# Mutating a nanobody against an RRM domain

A phenylalanine juts from a helix of our target, an RRM domain-containing protein from Euteleostomi, offering its aromatic ring to a 117-residue nanobody. All structures here are computed, and every gain, loss or tie is likewise a prediction, not a measurement.

Target: LASTIVQVTNLSSAVSSEQMRTLFAFLGDIEELRLYPPDNTPLSFSSKVCYVKYREPSSVGVAQHLTNTVFIDRALIVVPCFLQPTVL

Starting nanobody: QVQLVESGGGLVQAGGSLRLSCAASGITLGSSNNAWYRQDPGKQRALVARILPDGATGYDDSVKGRFTISRDNAKNTVHLQMNSLKPEDTAVYYCNAFSLRSGEQYWGQGTQVTVSS

The two are predicted to dock like this:
């Protein structure tokens, strides 16, 4: 069973969903993307997490190439997510 | 101030080759995602080829085996070698960089590629 979703963690508190979409669209066709907390949240949380659902499962493997890449001020962690959140 | 400047476009007969170049200033391409996009009249820009900081490449299916993206980190340039050109490859080609340091996307002005029958 191949996943079509990646979970992206260790994200800069400054990241926006548009920046995430731009970055991850580089790696495949995005069906859905959700960043938590949402853009323009007035409180700064200790961590952000993003879920990206791709059209093709092969994009999940490509996206994992970004693990340990510094994005803004932190190294990304990109892993497959086999549970599909209902909100995606 | 970031600038991306494309060159190498032009008119070529089908079956021919072109090499596009993109010179960057104000950004380090080796720590960016780099790409070439094309735009057909009346359509949105479409990804043709991309290269990641670790050197991993990806291509649209229509150009696989014919086009090669490369980056010269020392010269701060990215290139697209376009072989076996077809009339369908006719488009404006844009250099694109997504800075992983700033989270910002930058575009060149584009270079016209025209492939005649």
């Amino acid at each position: 069973l191949a996943s079509t979703i990646v979970q992206v963690t260790n994200l800069s508190s400054a990241v926006s969903s548009e920046q995430m979409r731009t970055l991850f669209a580089f790696l495949g066709d995005i069906e859905e993307l959700r960043l938590y907390p949402p853009d323009n949240t007035p409180l700064s949380f200790s961590s952000k997490v993003c879920y990206v659902k791709y059209r093709e499962p092969s994009s999940v493997g490509v996206a994992q190439h970004l693990t340990n890449t510094v994005f803004i001020d932190r190294a990304l962690i990109v892993v497959p997510c086999f549970l599909q959140p209902t909100v995606l | 101030q970031v600038q991306l400047v494309e060159s190498g476009g032009g008119l070529v007969q089908a079956g021919g080759s072109l090499r596009l170049s993109c010179a960057a200033s104000g950004i380090t391409l080796g720590s960016s995602n780099n790409a070439w996009y094309r735009q057909d009249p009346g359509k949105q820009r479409a990804l043709v080829a991309r290269i990641l900081p670790d050197g991993a490449t990806g291509y649209d299916d229509s150009v696989k085996g014919r086009f090669t993206i490369s980056r010269d980190n020392a010269k701060n340039t990215v290139h697209l070698q376009m072989n076996s050109l077809k009339p369908e490859d006719t488009a404006v080609y844009y250099c694109n960089a997504f800075s992983l340091r700033s989270g910002e996307q930058y575009w060149g002005q584009g270079t016209q590629v025209t492939v005649s029958s």

Numbering runs sequentially along each chain, without an antibody scheme. That ring is target Phe26, initially met by binder Asn33, Ala35 and Arg50. Every mutation is in the binder, and each variant is built on and compared with the reference, the best design so far.

## p.Gly103Ala

Q: Is the p.Gly103Ala variant a stronger binder?

A: Yes, it is predicted to be stronger, and becomes the reference. In CDR3, glycine makes a backbone hydrogen bond to target Gln19; alanine instead nestles against Gln19, Phe71 and Ile72. Its methyl probably fills a small, largely nonpolar gap, outweighing the loss of that bond and of binder Arg50's bond to the target Phe26 backbone.

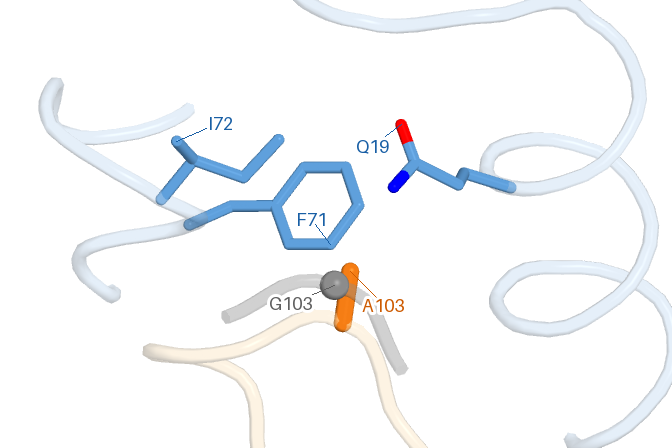
Close-up of p.Gly103Ala, with the old residue gray, the new orange, and target Gln19, Phe71 and Ile72 blue. In every panel, a dashed line is a polar contact in that particular model; a bond that most other predictions lack is treated as absent in the text.

## p.Ala56Tyr

Q: What happens to affinity when p.Ala56Tyr is introduced?

A: Predicted affinity rises, and we carry the tyrosine forward. Alanine at this CDR2 position touches target His65, while tyrosine also reaches Val62. The ring plausibly covers more of that helix.

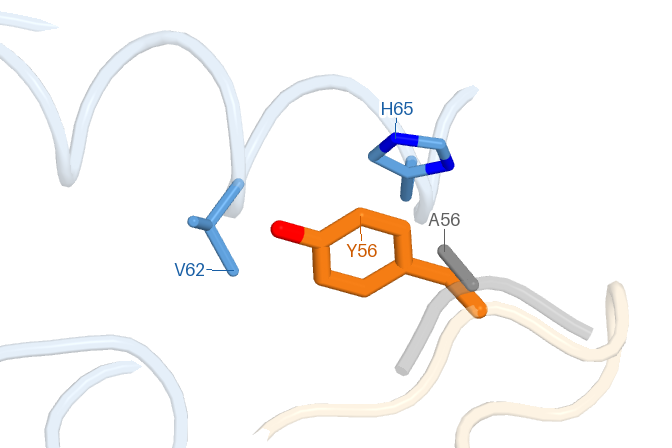
p.Ala56Tyr beside target Val62 and His65.

## p.Pro53Asn

Q: Does p.Pro53Asn loosen the hold on the target?

A: Yes, the modelled hold weakens. CDR2's proline rests against target Thr69, which asparagine only grazes. Binder Arg50 regains its hydrogen bond, but Asp54 loses packing with target His65, and Leu100 with Leu23. Proline's rigid ring may be setting the loop's shape.

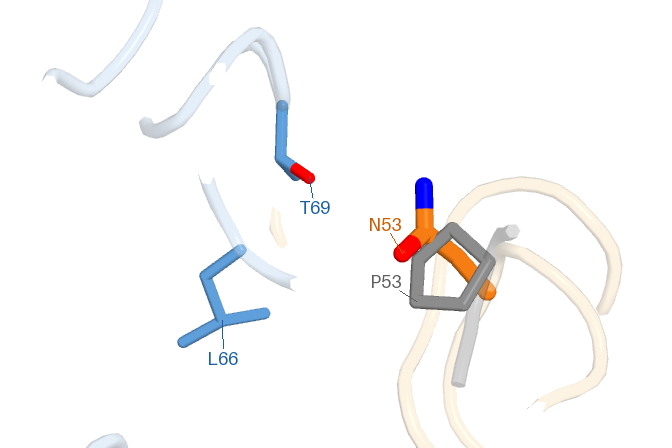
p.Pro53Asn near target Leu66 and Thr69.

## p.Pro53Ile/p.Asp54Gly

Q: Would p.Pro53Ile/p.Asp54Gly count as affinity maturation?

A: No, computed affinity erodes sharply. Isoleucine keeps the contact with target Thr69, but glycine gives up aspartate's hydrogen bond and packing with His65. Binder Leu52 also leaves His65, though Gln105 reaches target Thr22. Losing the grip on histidine is a plausible cause, but we cannot separate the mutations.

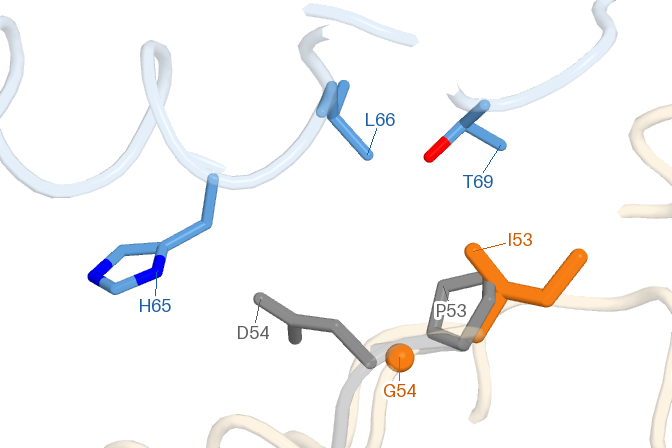
p.Pro53Ile/p.Asp54Gly with target His65, Leu66 and Thr69.

## p.Tyr56Leu/p.Phe98Trp

Q: Does the p.Tyr56Leu/p.Phe98Trp variant bind more strongly?

A: No, it is predicted to be far weaker. Leucine retains tyrosine's target partners, Val62 and His65. In CDR3, tryptophan keeps phenylalanine's contacts with target Thr22 and Leu23 but loses Phe71. Binder Leu52, Pro53 and Leu100 also shed contacts. The bulky indole may disturb the fit, or the missing ring at 56 may matter.

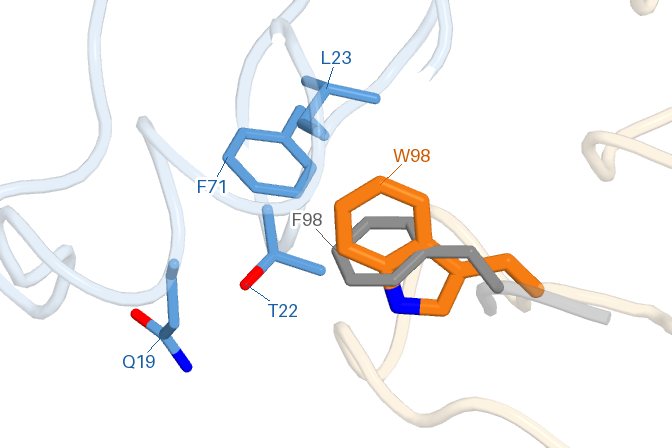
p.Phe98Trp among target Gln19, Thr22, Leu23 and Phe71.

## p.Leu52Met

Q: How does affinity respond to p.Leu52Met?

A: It falls in the prediction. This CDR2 leucine lies against target Phe26, Leu27 and His65; methionine trades Phe26 for Leu66. Both are hydrophobic, so leucine's branched shape may simply fit better.

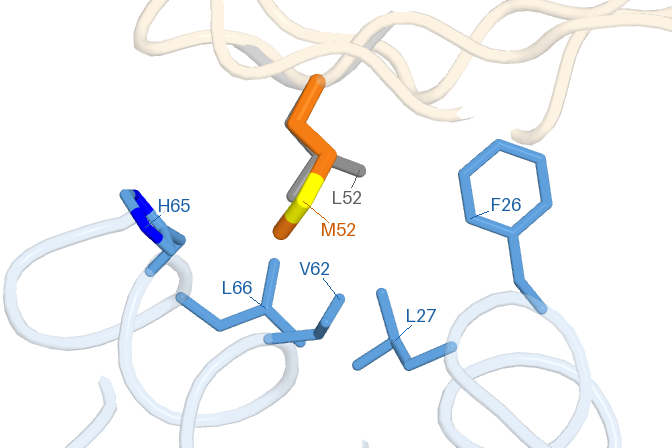
p.Leu52Met among target Phe26, Leu27, His65 and Leu66.

## p.Leu52Gly

Q: And does p.Leu52Gly reduce the binder's grip?

A: Yes, the modelled grip is much reduced. Glycine keeps none of leucine's steady contacts, and binder Leu100 slips from target Leu23. Removing the side chain probably leaves a hydrophobic hollow unfilled.

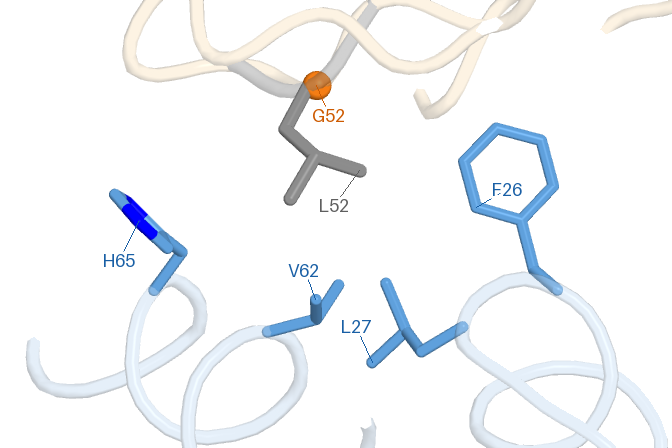
p.Leu52Gly facing target Phe26, Leu27 and His65.

## p.Phe98Val

Q: Is p.Phe98Val an affinity-maturing change?

A: No, predicted affinity stays about flat, so phenylalanine remains. Valine keeps target Leu23, gives up Thr22 and Phe71, and picks up Phe26, while binder Ala103 loses target Ile72. Apparently a smaller hydrophobic group can serve here.

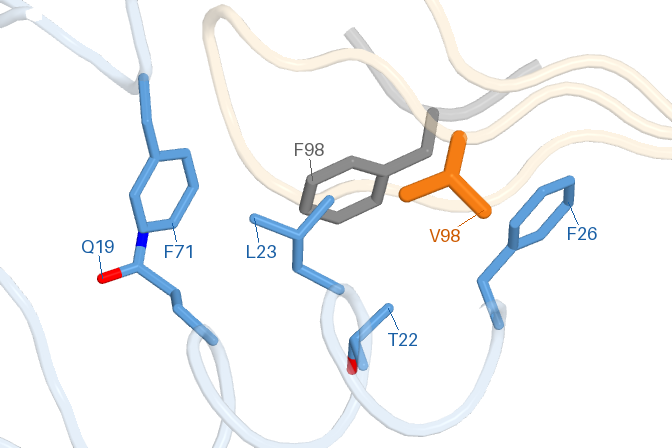
p.Phe98Val with target Thr22, Leu23, Phe26 and Phe71.

## p.Asn33Ser

Q: Does p.Asn33Ser make a stronger binder?

A: No, a weaker one is predicted. Both side chains at this CDR1 position touch target Phe26, so the contacts leave the decline unexplained. Perhaps the shorter serine covers less of the ring.

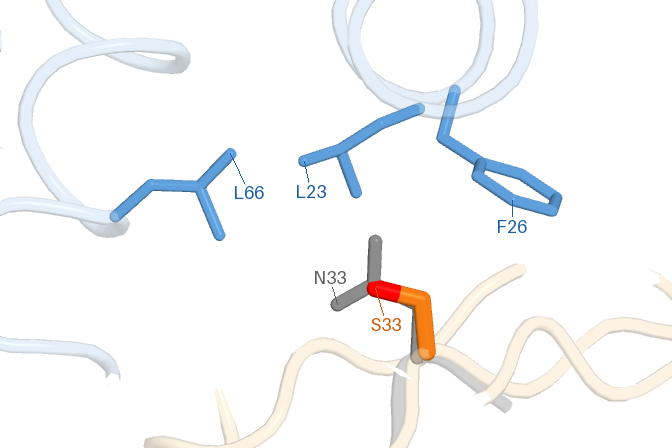
p.Asn33Ser near target Leu23, Phe26 and Leu66.

## p.Ala103Asn

Q: What does p.Ala103Asn do to affinity?

A: Computed affinity falls steeply. Asparagine still meets target Gln19 and Phe71 but loses Ile72. Binder Phe98 parts from target Phe71, and Leu52 from His65. A gap that welcomes a methyl seems too tight or too nonpolar for an amide.

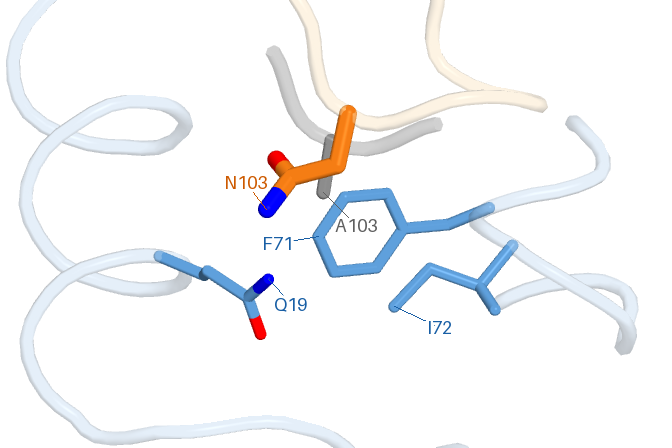
p.Ala103Asn beside target Gln19, Phe71 and Ile72.

## p.Arg101Trp

Q: Might p.Arg101Trp weaken the hold?

A: Yes, the predicted hold is weaker. This CDR3 arginine merely brushes target Ile72, and tryptophan only skims Val70 and Ile72. These faint contacts do not account for the drop.

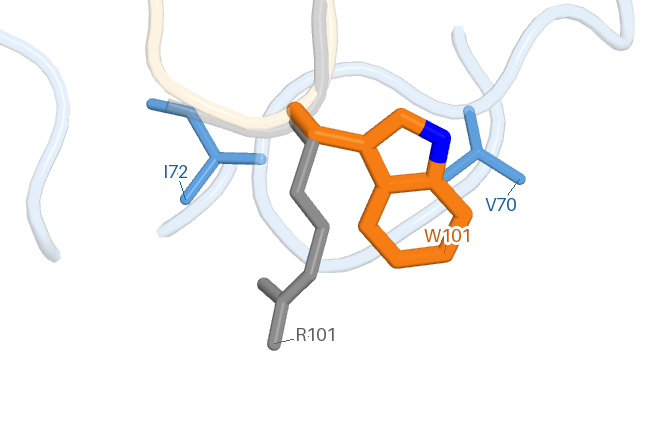
p.Arg101Trp near target Val70 and Ile72.

## p.Leu29Val/p.Asn33Leu

Q: Would p.Leu29Val/p.Asn33Leu mature affinity?

A: Yes, predicted affinity improves, and both CDR1 mutations enter the reference. Position 29 has no steady target contact before or after, whereas Leu33 adds target Leu23 to asparagine's Phe26. Binder Arg50 recovers its bond to the Phe26 backbone and Phe98 reaches that residue, while Leu52 loses Phe26 and Leu100 loses Leu23. Leucine's hydrophobicity plausibly suits this patch, although neither mutation is tested alone.

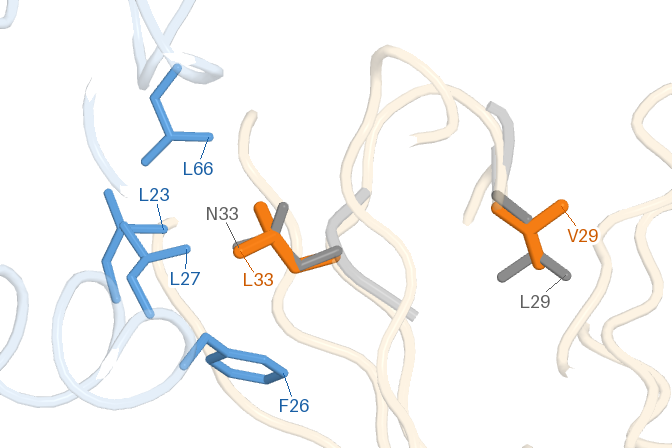
p.Leu29Val/p.Asn33Leu with target Leu23, Phe26, Leu27 and Leu66.

## p.Pro53Val

Q: Is the p.Pro53Val variant stronger?

A: No, it is modelled as weaker. Proline now touches target Leu66 and Thr69, and valine holds neither steadily. Since polar and nonpolar replacements both fare worse, proline's geometry probably matters.

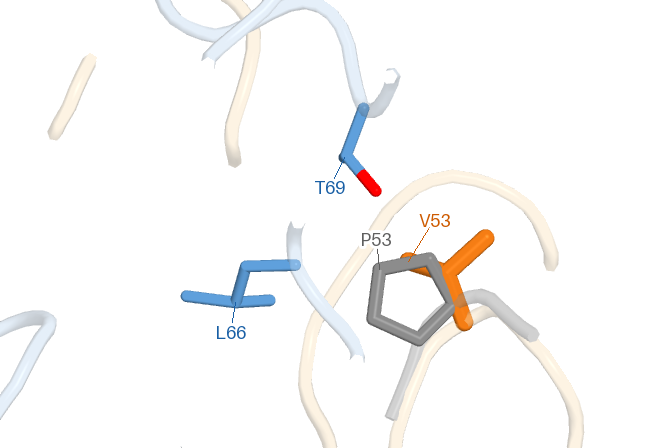
p.Pro53Val near target Leu66 and Thr69.

## p.Tyr56Phe

Q: Where does affinity go with p.Tyr56Phe?

A: It holds roughly steady in the prediction, and tyrosine stays. Either ring lies against target Val62 and His65, suggesting that the hydroxyl contributes little.

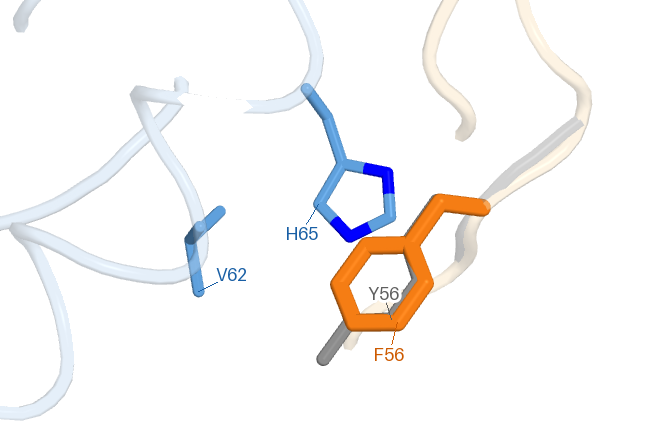
p.Tyr56Phe beside target Val62 and His65.

## p.Gln105Thr

Q: Does p.Gln105Thr cost the binder any grip?

A: No, the computed hold is essentially unaffected, and we keep glutamine. It leans on target Thr22 from CDR3, whereas the shorter threonine hardly reaches it. That contact appears dispensable.

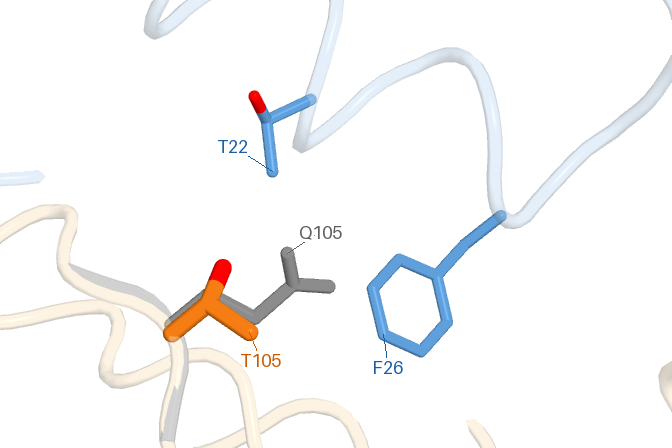
p.Gln105Thr near target Thr22 and Phe26.

## p.Asp54Asn/p.Phe98Tyr

Q: Does p.Asp54Asn/p.Phe98Tyr amount to affinity maturation?

A: No, predicted affinity stays about level, and the reference stands. Asparagine preserves the hydrogen bond to target His65 but not the packing. Tyrosine keeps phenylalanine's contacts and adds a hydrogen bond to the target Gln19 backbone. Binder Tyr37 reaches target Phe26, and Leu100 trades Thr69 for Leu23. The mutations may each be neutral, or may offset each other.

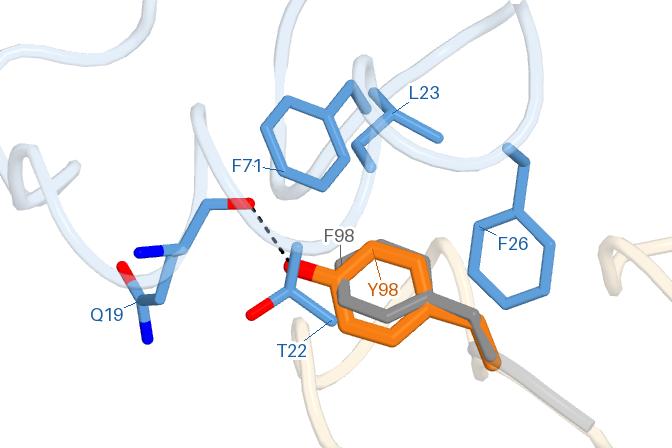
p.Phe98Tyr among target Gln19, Thr22, Leu23, Phe26 and Phe71.

## What the target wants

The best design carries p.Leu29Val/p.Asn33Leu/p.Ala56Tyr/p.Gly103Ala. It is predicted to bind far better than the starting nanobody, with a confidently modelled interface.

Final nanobody: QVQLVESGGGLVQAGGSLRLSCAASGITVGSSLNAWYRQDPGKQRALVARILPDGYTGYDDSVKGRFTISRDNAKNTVHLQMNSLKPEDTAVYYCNAFSLRSAEQYWGQGTQVTVSS

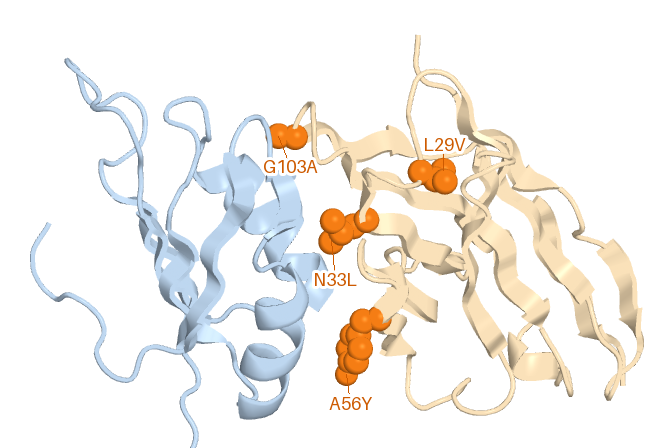
The final complex, with the target pale blue, the binder pale orange and side chains that differ from the start as orange spheres.

The predictions favor well-fitted hydrophobic cover over target Leu23, Phe26, Leu27 and Phe71. That means leucine at binder position 52, probably leucine at 33, phenylalanine or valine at 98, and a small alanine at 103. Binder Ala35, Arg50 and Leu100, never varied, also contribute contacts, the latter two through hydrogen bonds to the target backbone at Phe26 and Ile72 respectively.

Around target Val62, His65 and Thr69, the models prefer proline at binder 53, an aromatic ring at 56 and probably a hydrogen-bonding side chain at 54. Position 105 looks tolerant.

They disfavor replacing binder Pro53 or Leu52, shrinking 33 to serine, and placing asparagine at 103 or tryptophan at 101. Glycine at 54, leucine at 56 and tryptophan at 98 are also suspect, though each is seen only alongside another mutation.